YceD is a bacterial protein annotated as a factor in large ribosomal RNA subunit accumulation, and our target is a version from a gammaproteobacterium. The site combines acidic helices, short stretches of strand and loops bearing hydrophobic side chains.

Target sequence: MTARRIGSVEIEDLVARQAQLDFCFPVASLSRLASLAAAADVPATVPLGELHARLAFQPGAEGYPQLHLIVGGSVVVACQRCLQALVWPVDIDLYLTMVRTDGETEALADPFDTLLVSDGLVPDTVVEDEVLAALPLAPRHAEGQRCEAPAGWDAKGLSVSGEREAGEPTRRPLAGLAALLGPKDQQGND

The starting design, a 65-residue minibinder: MSELMRELARASEEFRRYYRENGPEPTKEFRKEKVKRRFKDPSDRYVALRVFSRLLKELKEEEAQ

The predicted pose of the binder on its target:
């Protein structure tokens, strides 16, 4: 069921029938999502979760067919405060305009929600991409769930009191996402 | 963490600054140019565009309050 390419001719047929396809993807089978847990030293015994996806093919506005994508389930990531496992809920419900060329993308008034299907689509890839795009860049346990930052996080004596998710002192670069920014990324935007 | 997530974090900071300085309409075009320059892999480009769409929407909502 997974890893199969749905060709553009098959997509046309699915749209004409307004078909729905349902998938279940173990997160372990989605390499980029699975790697998020590996970066956090999550024990191998911790289940990485499953994603359940529905791909509904339908006619869309402006004459372009549309994919209705619904994804539920969870993924495991590293909490960027305590570096422990964090189960992040996935709740995706969105529409993508299916285009066959980059020119069609450029012709749309708002090209943000498009999917290029000239070479068809692979459901695992579409689902994985959208889940990656939906994740927060610095996920953390909810405020009501206590977690303790590594010693470097409180170098300035900050606590989480009076501060929601920022709790951001001068960051130690060893936090998962911060380490990925590299040592020279000091708010170059500023 | 993956190279993609690191690049997304860095690019997101630049995107926020650009929006603050230029507003939403020039930022839409900036997004396209940025993605093409920073991300070579088509899936990575797709993810980056989706992240920036979300970020642009968030920034517009914050401004409207």
């Amino acid at each position: 069921m997974t890893a199969r390419r749905i060709g553009s001719v098959e997509i046309e047929d699915l749209v004409a029938r307004q078909a729905q396809l349902d998938f279940c993807f173990p997160v372990a089978s989605l390499s980029r999502l699975a790697s998020l847990a590996a970066a956090a030293d999550v024990p191998a015994t911790v289940p990485l979760g499953e994603l359940h996806a529905r791909l509904a093919f339908q006619p869309g506005a402006e004459g372009y067919p549309q994919l209705h994508l619904i994804v539920g389930g969870s993924v495991v990531v590293a909490c960027q405060r305590c570096l422990q496992a964090l189960v992040w809920p996935v709740d995706i419900d969105l529409y993508l305009t299916m285009v066959r060329t980059d020119g069609e993308t450029e012709a749309l008034a708002d090209p943000f929600d498009t999917l290029l299907v000239s070479d068809g689509l692979v459901p695992d890839t579409v689902v994985e991409d959208e889940v990656l795009a939906a994740l927060p860049l610095a996920p953390r346990h909810a405020e009501g769930q206590r977690c303790e930052a590594p010693a470097g996080w409180d170098a300035k004596g900050l606590s989480v009191s009076g501060e929601r998710e920022a709790g951001e002192p001068t960051r130690r670069p060893l936090a998962g996402l911060a380490a990925l920014l590299g040592p020279k990324d000091q708010q170059g935007n500023d | 963490m993956s190279e993609l997530m690191r690049e997304l974090a860095r690019a997101s900071e630049e995107f926020r600054r650009y929006y603050r300085e230029n507003g939403p309409e020039p930022t839409k075009e900036f997004r396209k140019e940025k993605v093409k320059r920073r991300f070579k892999d088509p899936s990575d480009r797709y993810v980056a565009l989706r992240v920036f769409s979300r970020l642009l929407k968030e920034l517009k909502e914050e401004e409207a309050q």

At the outset, the binder's third helix does most of the touching, reaching from target F112 and D113 to the target helix around E130 and A133. Every structure and effect here is predicted, and none comes from a binding measurement.

Round 1 tries E13→Q in the binder's first helix, where the glutamate has no lasting contact with the target. The change is worth a look as one that doesn't move predicted binding. The binder shifts, but glutamine finds no steady partner either, so this charge probably matters little. The starting design remains the current lead.

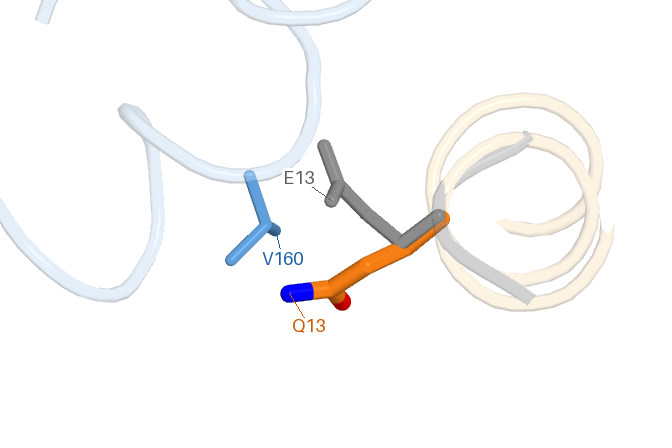
E13→Q near target V160, with the old binder laid onto the new pose, the old side chain gray, the new one orange and the target blue. Here and below, any dashes link polar atoms that lie close in one sampled model; the text follows the consensus of the predictions, so the two can differ.

Round 2 reverses a charge in the second helix with K28→E, replacing a lysine that has no consistent target partner. The change is about neutral for modelled binding. The binder repositions and the glutamate rests against target F112, a contact that apparently brings no net gain. Lysine stays.

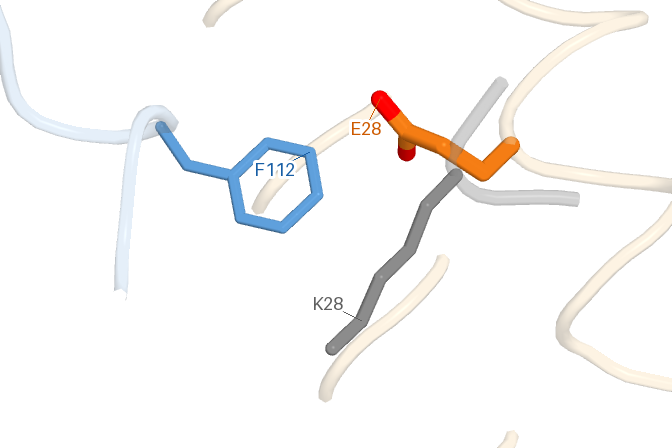
K28→E beside target F112.

Round 3 brings S53→G to the third helix, where the serine lies against target F112. When binding is computed, the change helps, and this design becomes the current lead. Glycine only grazes F112, but the binder resettles and its L8 meets target L137. Glycine usually destabilizes a helix, so the benefit may come from making room for a better overall fit.

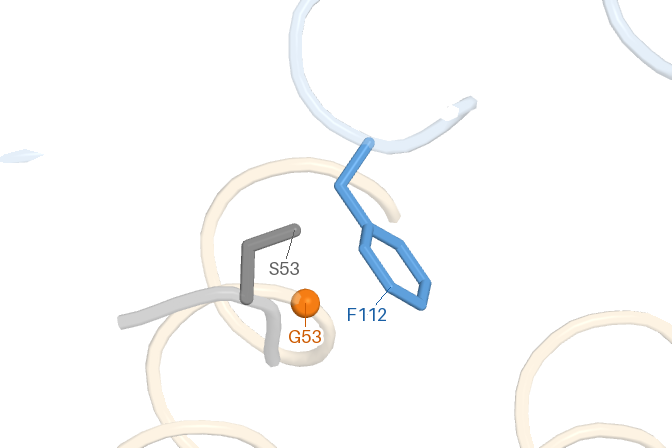
S53→G beside target F112.

Round 4 tests R50→E in the third helix. The arginine hydrogen-bonds to the backbone of target F112 and forms salt bridges with target D113 and E130. This one deserves a look because it severely impairs predicted binding. No reliable bound arrangement emerges, plausibly because a negative charge now faces two acidic residues. Arginine stays.

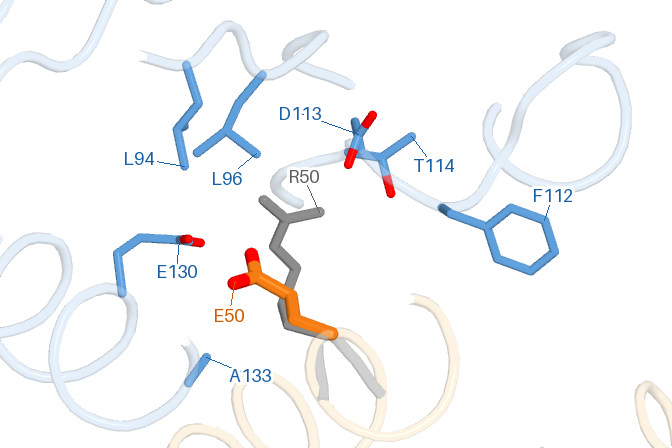
R50→E laid onto the earlier design's pose, among target residues including F112, D113 and E130.

Round 5 makes L56→P farther along that helix, where leucine just brushes target F112. The change hurts predicted binding badly and is dropped. The binder moves, and proline holds no steady contact. Proline lacks the backbone NH that a helix needs for hydrogen bonding, so it probably distorts the main binding helix.

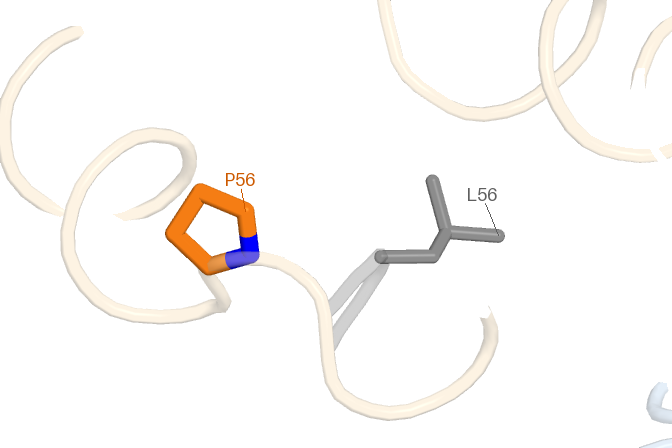
L56→P, with the old binder laid onto the new pose and no target residue near enough to draw.

Round 6 turns to the first helix with L4→Y. The leucine lightly touches target R32 and L132. Modelled binding comes out weaker, so leucine stays. Tyrosine keeps neither contact, perhaps because its larger, rigid ring fits this edge of the site poorly.

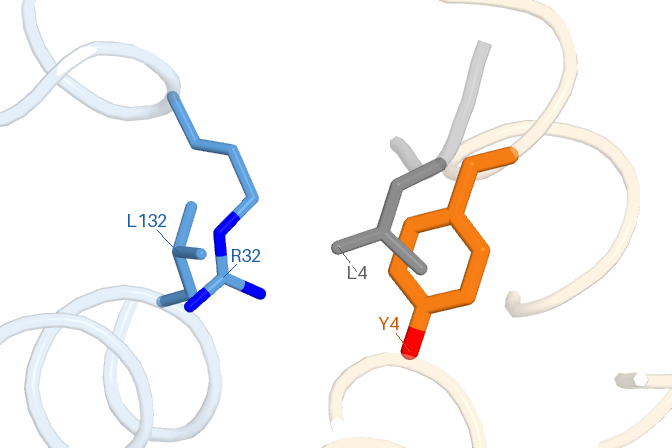
L4→Y with target R32 and L132.

Round 7 tries L8→M, one turn along, where leucine sits against target L137. The swap is instructive because it impairs predicted binding, and it is not kept. Methionine still meets L137, and as the binder shifts, its M1 even picks up target R32 and L36. The contacts don't explain the loss.

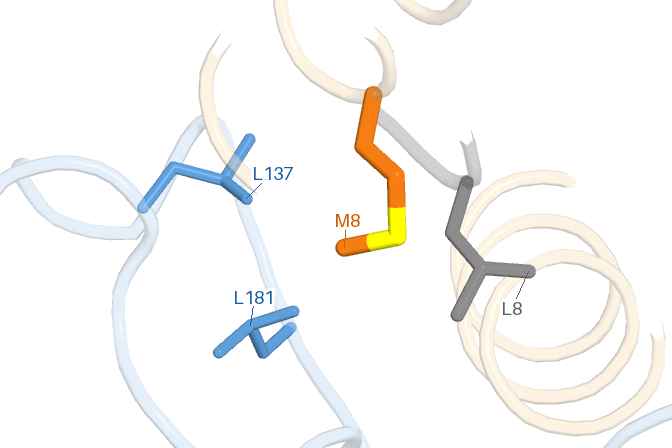
L8→M with target L137 and L181.

Round 8 puts V51→D in the third helix, at a valine that nestles against target A133. The change greatly hurts computed binding and is discarded. Aspartate hardly reaches A133. The likely cost is losing a nonpolar contact while placing a charge against a surface that cannot pair with it.

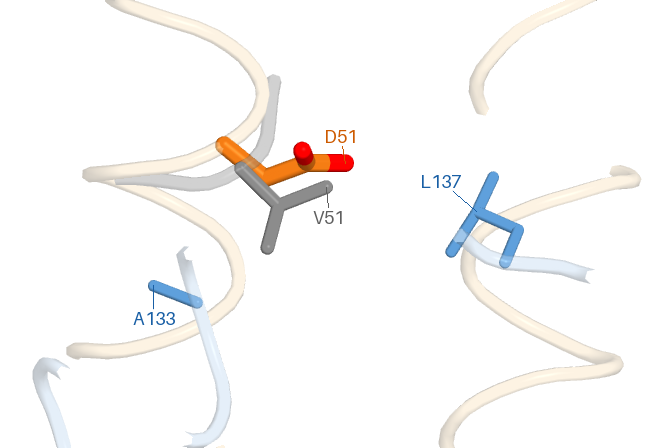
V51→D with target A133 and L137.

Round 9 tests R50→Y, replacing the arginine that links the target's F112 backbone, D113 and E130. Predicted binding is far weaker, and the current lead stands. The variant cannot be placed on the target with confidence. Tyrosine offers bulk and a hydroxyl but no positive charge, so both replacements suggest that this spot needs arginine's charged, hydrogen-bonding tip.

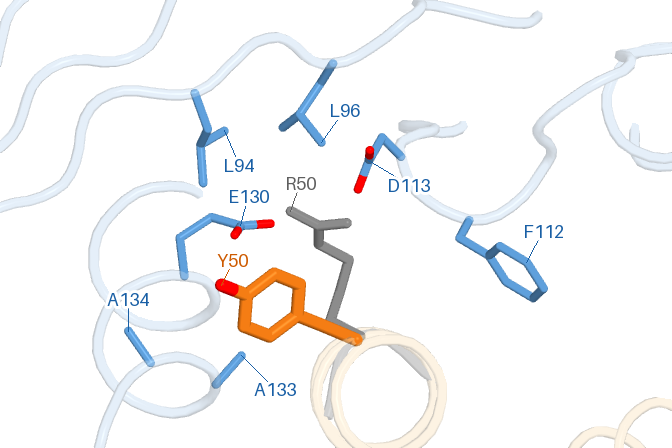
R50→Y laid onto the earlier design's pose, among target residues including F112, D113 and E130.

Round 10 makes L4→A, trimming the leucine that skims target R32 and L132. It merits attention because it impairs modelled binding, and it is set aside. Alanine has no steady contact, and the binder shifts. Binder R31 gains target P111, but binder L8 leaves target L137 and binder D44 loses its salt bridge to target R32. With both larger and smaller replacements faring worse, leucine's shape may help seat the helix.

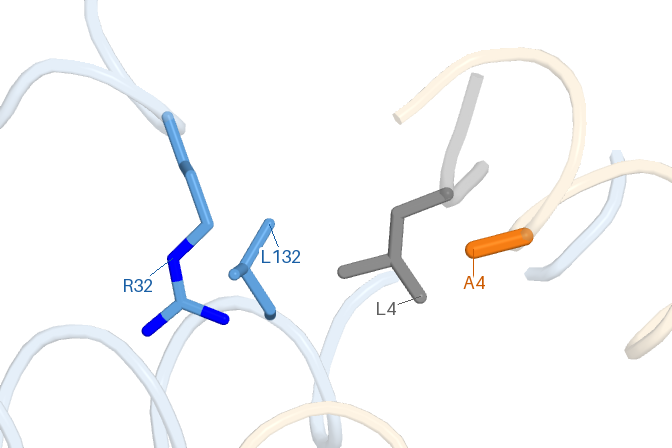
L4→A with target R32 and L132.

Round 11 tries L56→Y, at the third-helix leucine that only glances off target F112. The change helps predicted binding and joins S53→G in the current lead. Tyrosine now packs against F112, probably because its ring offers more reach and a broad aromatic surface. Unlike proline, it also preserves the helix's backbone hydrogen bonding.

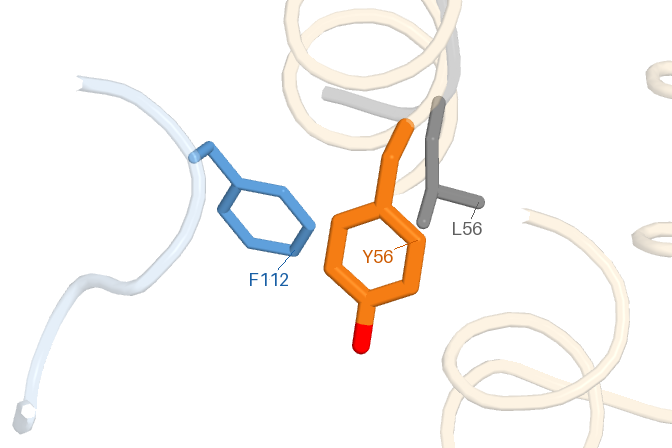
L56→Y beside target F112.

Round 12 makes M5→F in the first helix, where methionine leans on target L137. Computed binding is neither helped nor hurt, so methionine stays. Phenylalanine lies against target L132 and L135 instead, which looks like an even trade of hydrophobic contacts.

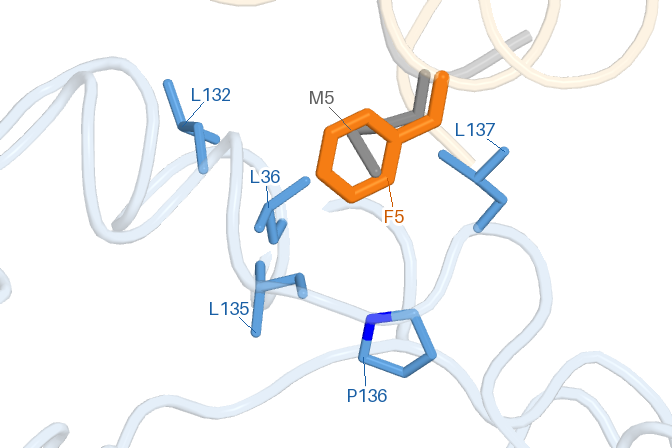
M5→F among target residues including L132, L135 and L137.

Round 13 tests Y46→Q early in the third helix. The tyrosine contacts target L115, D129 and E130, and hydrogen-bonds to E130. The change is worth a look because it improves predicted binding, and it is carried into the current lead. Glutamine keeps L115 and D129 and hydrogen-bonds to the backbone of target T114.

Elsewhere, binder F15 meets target F112 and binder K28 bonds to the backbone of target A109, while binder K57 leaves F112. Target E106 loses its salt bridge with binder K32 and gains a like-charged neighbour in binder E29. The new backbone bonds may outweigh these costs, though so many differences make the cause uncertain.

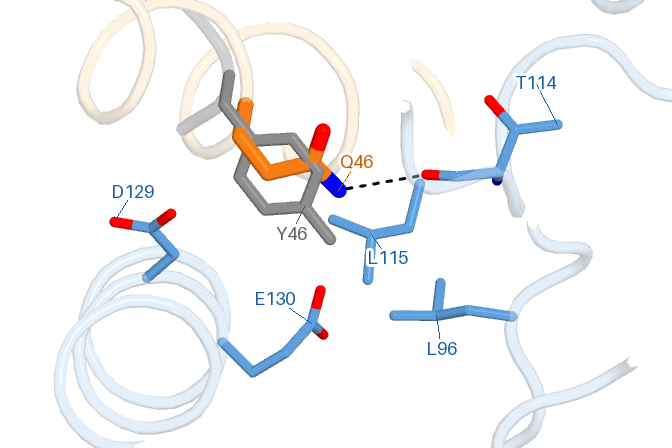
Y46→Q among target residues including T114, L115, D129 and E130.

Round 14 tries L49→I, at a third-helix leucine that rests on target F112. The change is roughly neutral for modelled binding and is not adopted. Isoleucine touches the same ring, suggesting that either hydrophobic shape serves.

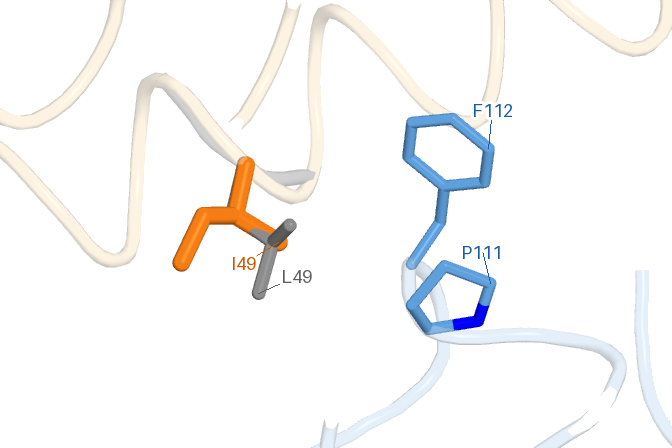
L49→I with target P111 and F112, the old binder laid onto the new pose.

Round 15 makes K32→F in the binder's second helix, where lysine lies alongside target E106. Computed binding weakens, so lysine stays. Phenylalanine still touches E106, but binder R31 loses its salt bridge to that residue, and binder E29 no longer sits close to it. A nonpolar ring probably suits this acidic patch less well than a flexible, positive side chain.

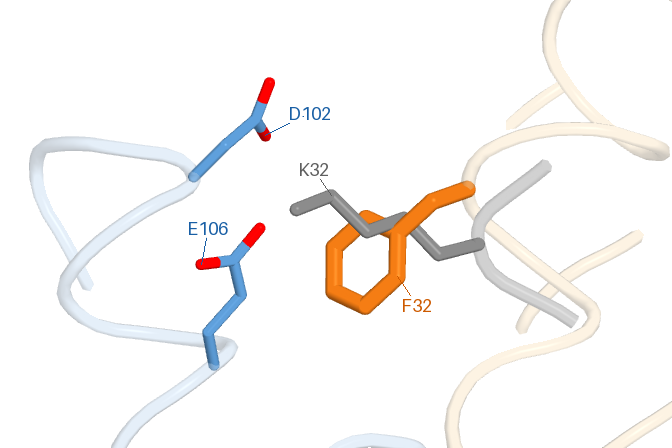
K32→F with target D102 and E106, the old binder laid onto the new pose.

Round 16 tests K28→Y. In the current lead, this lysine hydrogen-bonds to the backbone of target A109 and touches target P111. The change is informative because it impairs predicted binding, and it is left out. Tyrosine contacts target P111 and F112, but the hydrogen bond is gone and binder F15 and F52 both lose F112. The new ring may be crowding out existing partners. The earlier, neutral K28→E had no such bond to lose.

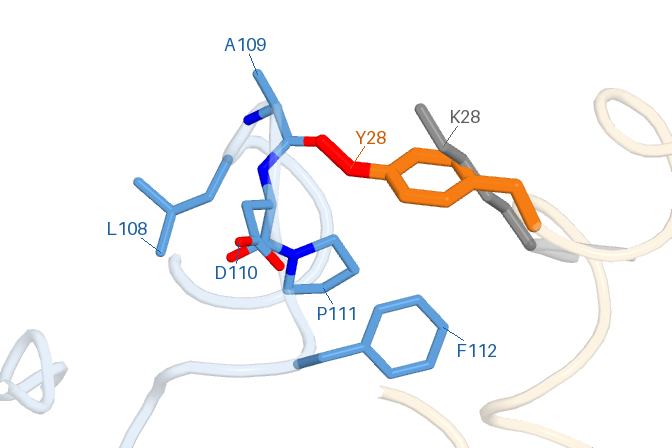
K28→Y with target residues including A109, P111 and F112, the old binder laid onto the new pose.

The best design overall is Y46→Q + S53→G + L56→Y. It is predicted to bind far better than the start, with a confidently modelled interface.

Its sequence: MSELMRELARASEEFRRYYRENGPEPTKEFRKEKVKRRFKDPSDRQVALRVFGRLYKELKEEEAQ

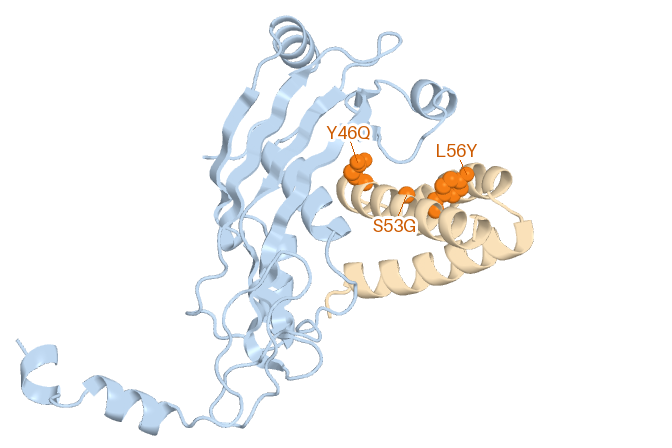
The whole final complex, with the target pale blue, the binder pale orange and the changes Y46→Q + S53→G + L56→Y as orange spheres.

So what does this target want? The predictions favor a third helix anchored by binder R50, which pairs with target D113 and E130 and bonds to the F112 backbone. Nearby, they favor glutamine at binder position 46, reaching the target's T114 backbone, and a compact nonpolar residue at 51 against target A133. Target F112 is best surrounded by hydrophobic and aromatic side chains, here binder F15, L49, F52 and Y56, with glycine at 53 apparently leaving room.

At the edges, the predictions favor leucines at binder positions 4 and 8, a hydrophobic residue at 5, and lysines at 28 and 32, facing the target's A109 backbone and E106. They argue most strongly against replacing binder R50, putting an acid at 51 or placing proline in the binding helix. Aromatic rings call for judgment: one is expected to help where it firms up a loose contact, as at 56, but to hurt where it displaces a useful polar side chain, as at 28 and 32.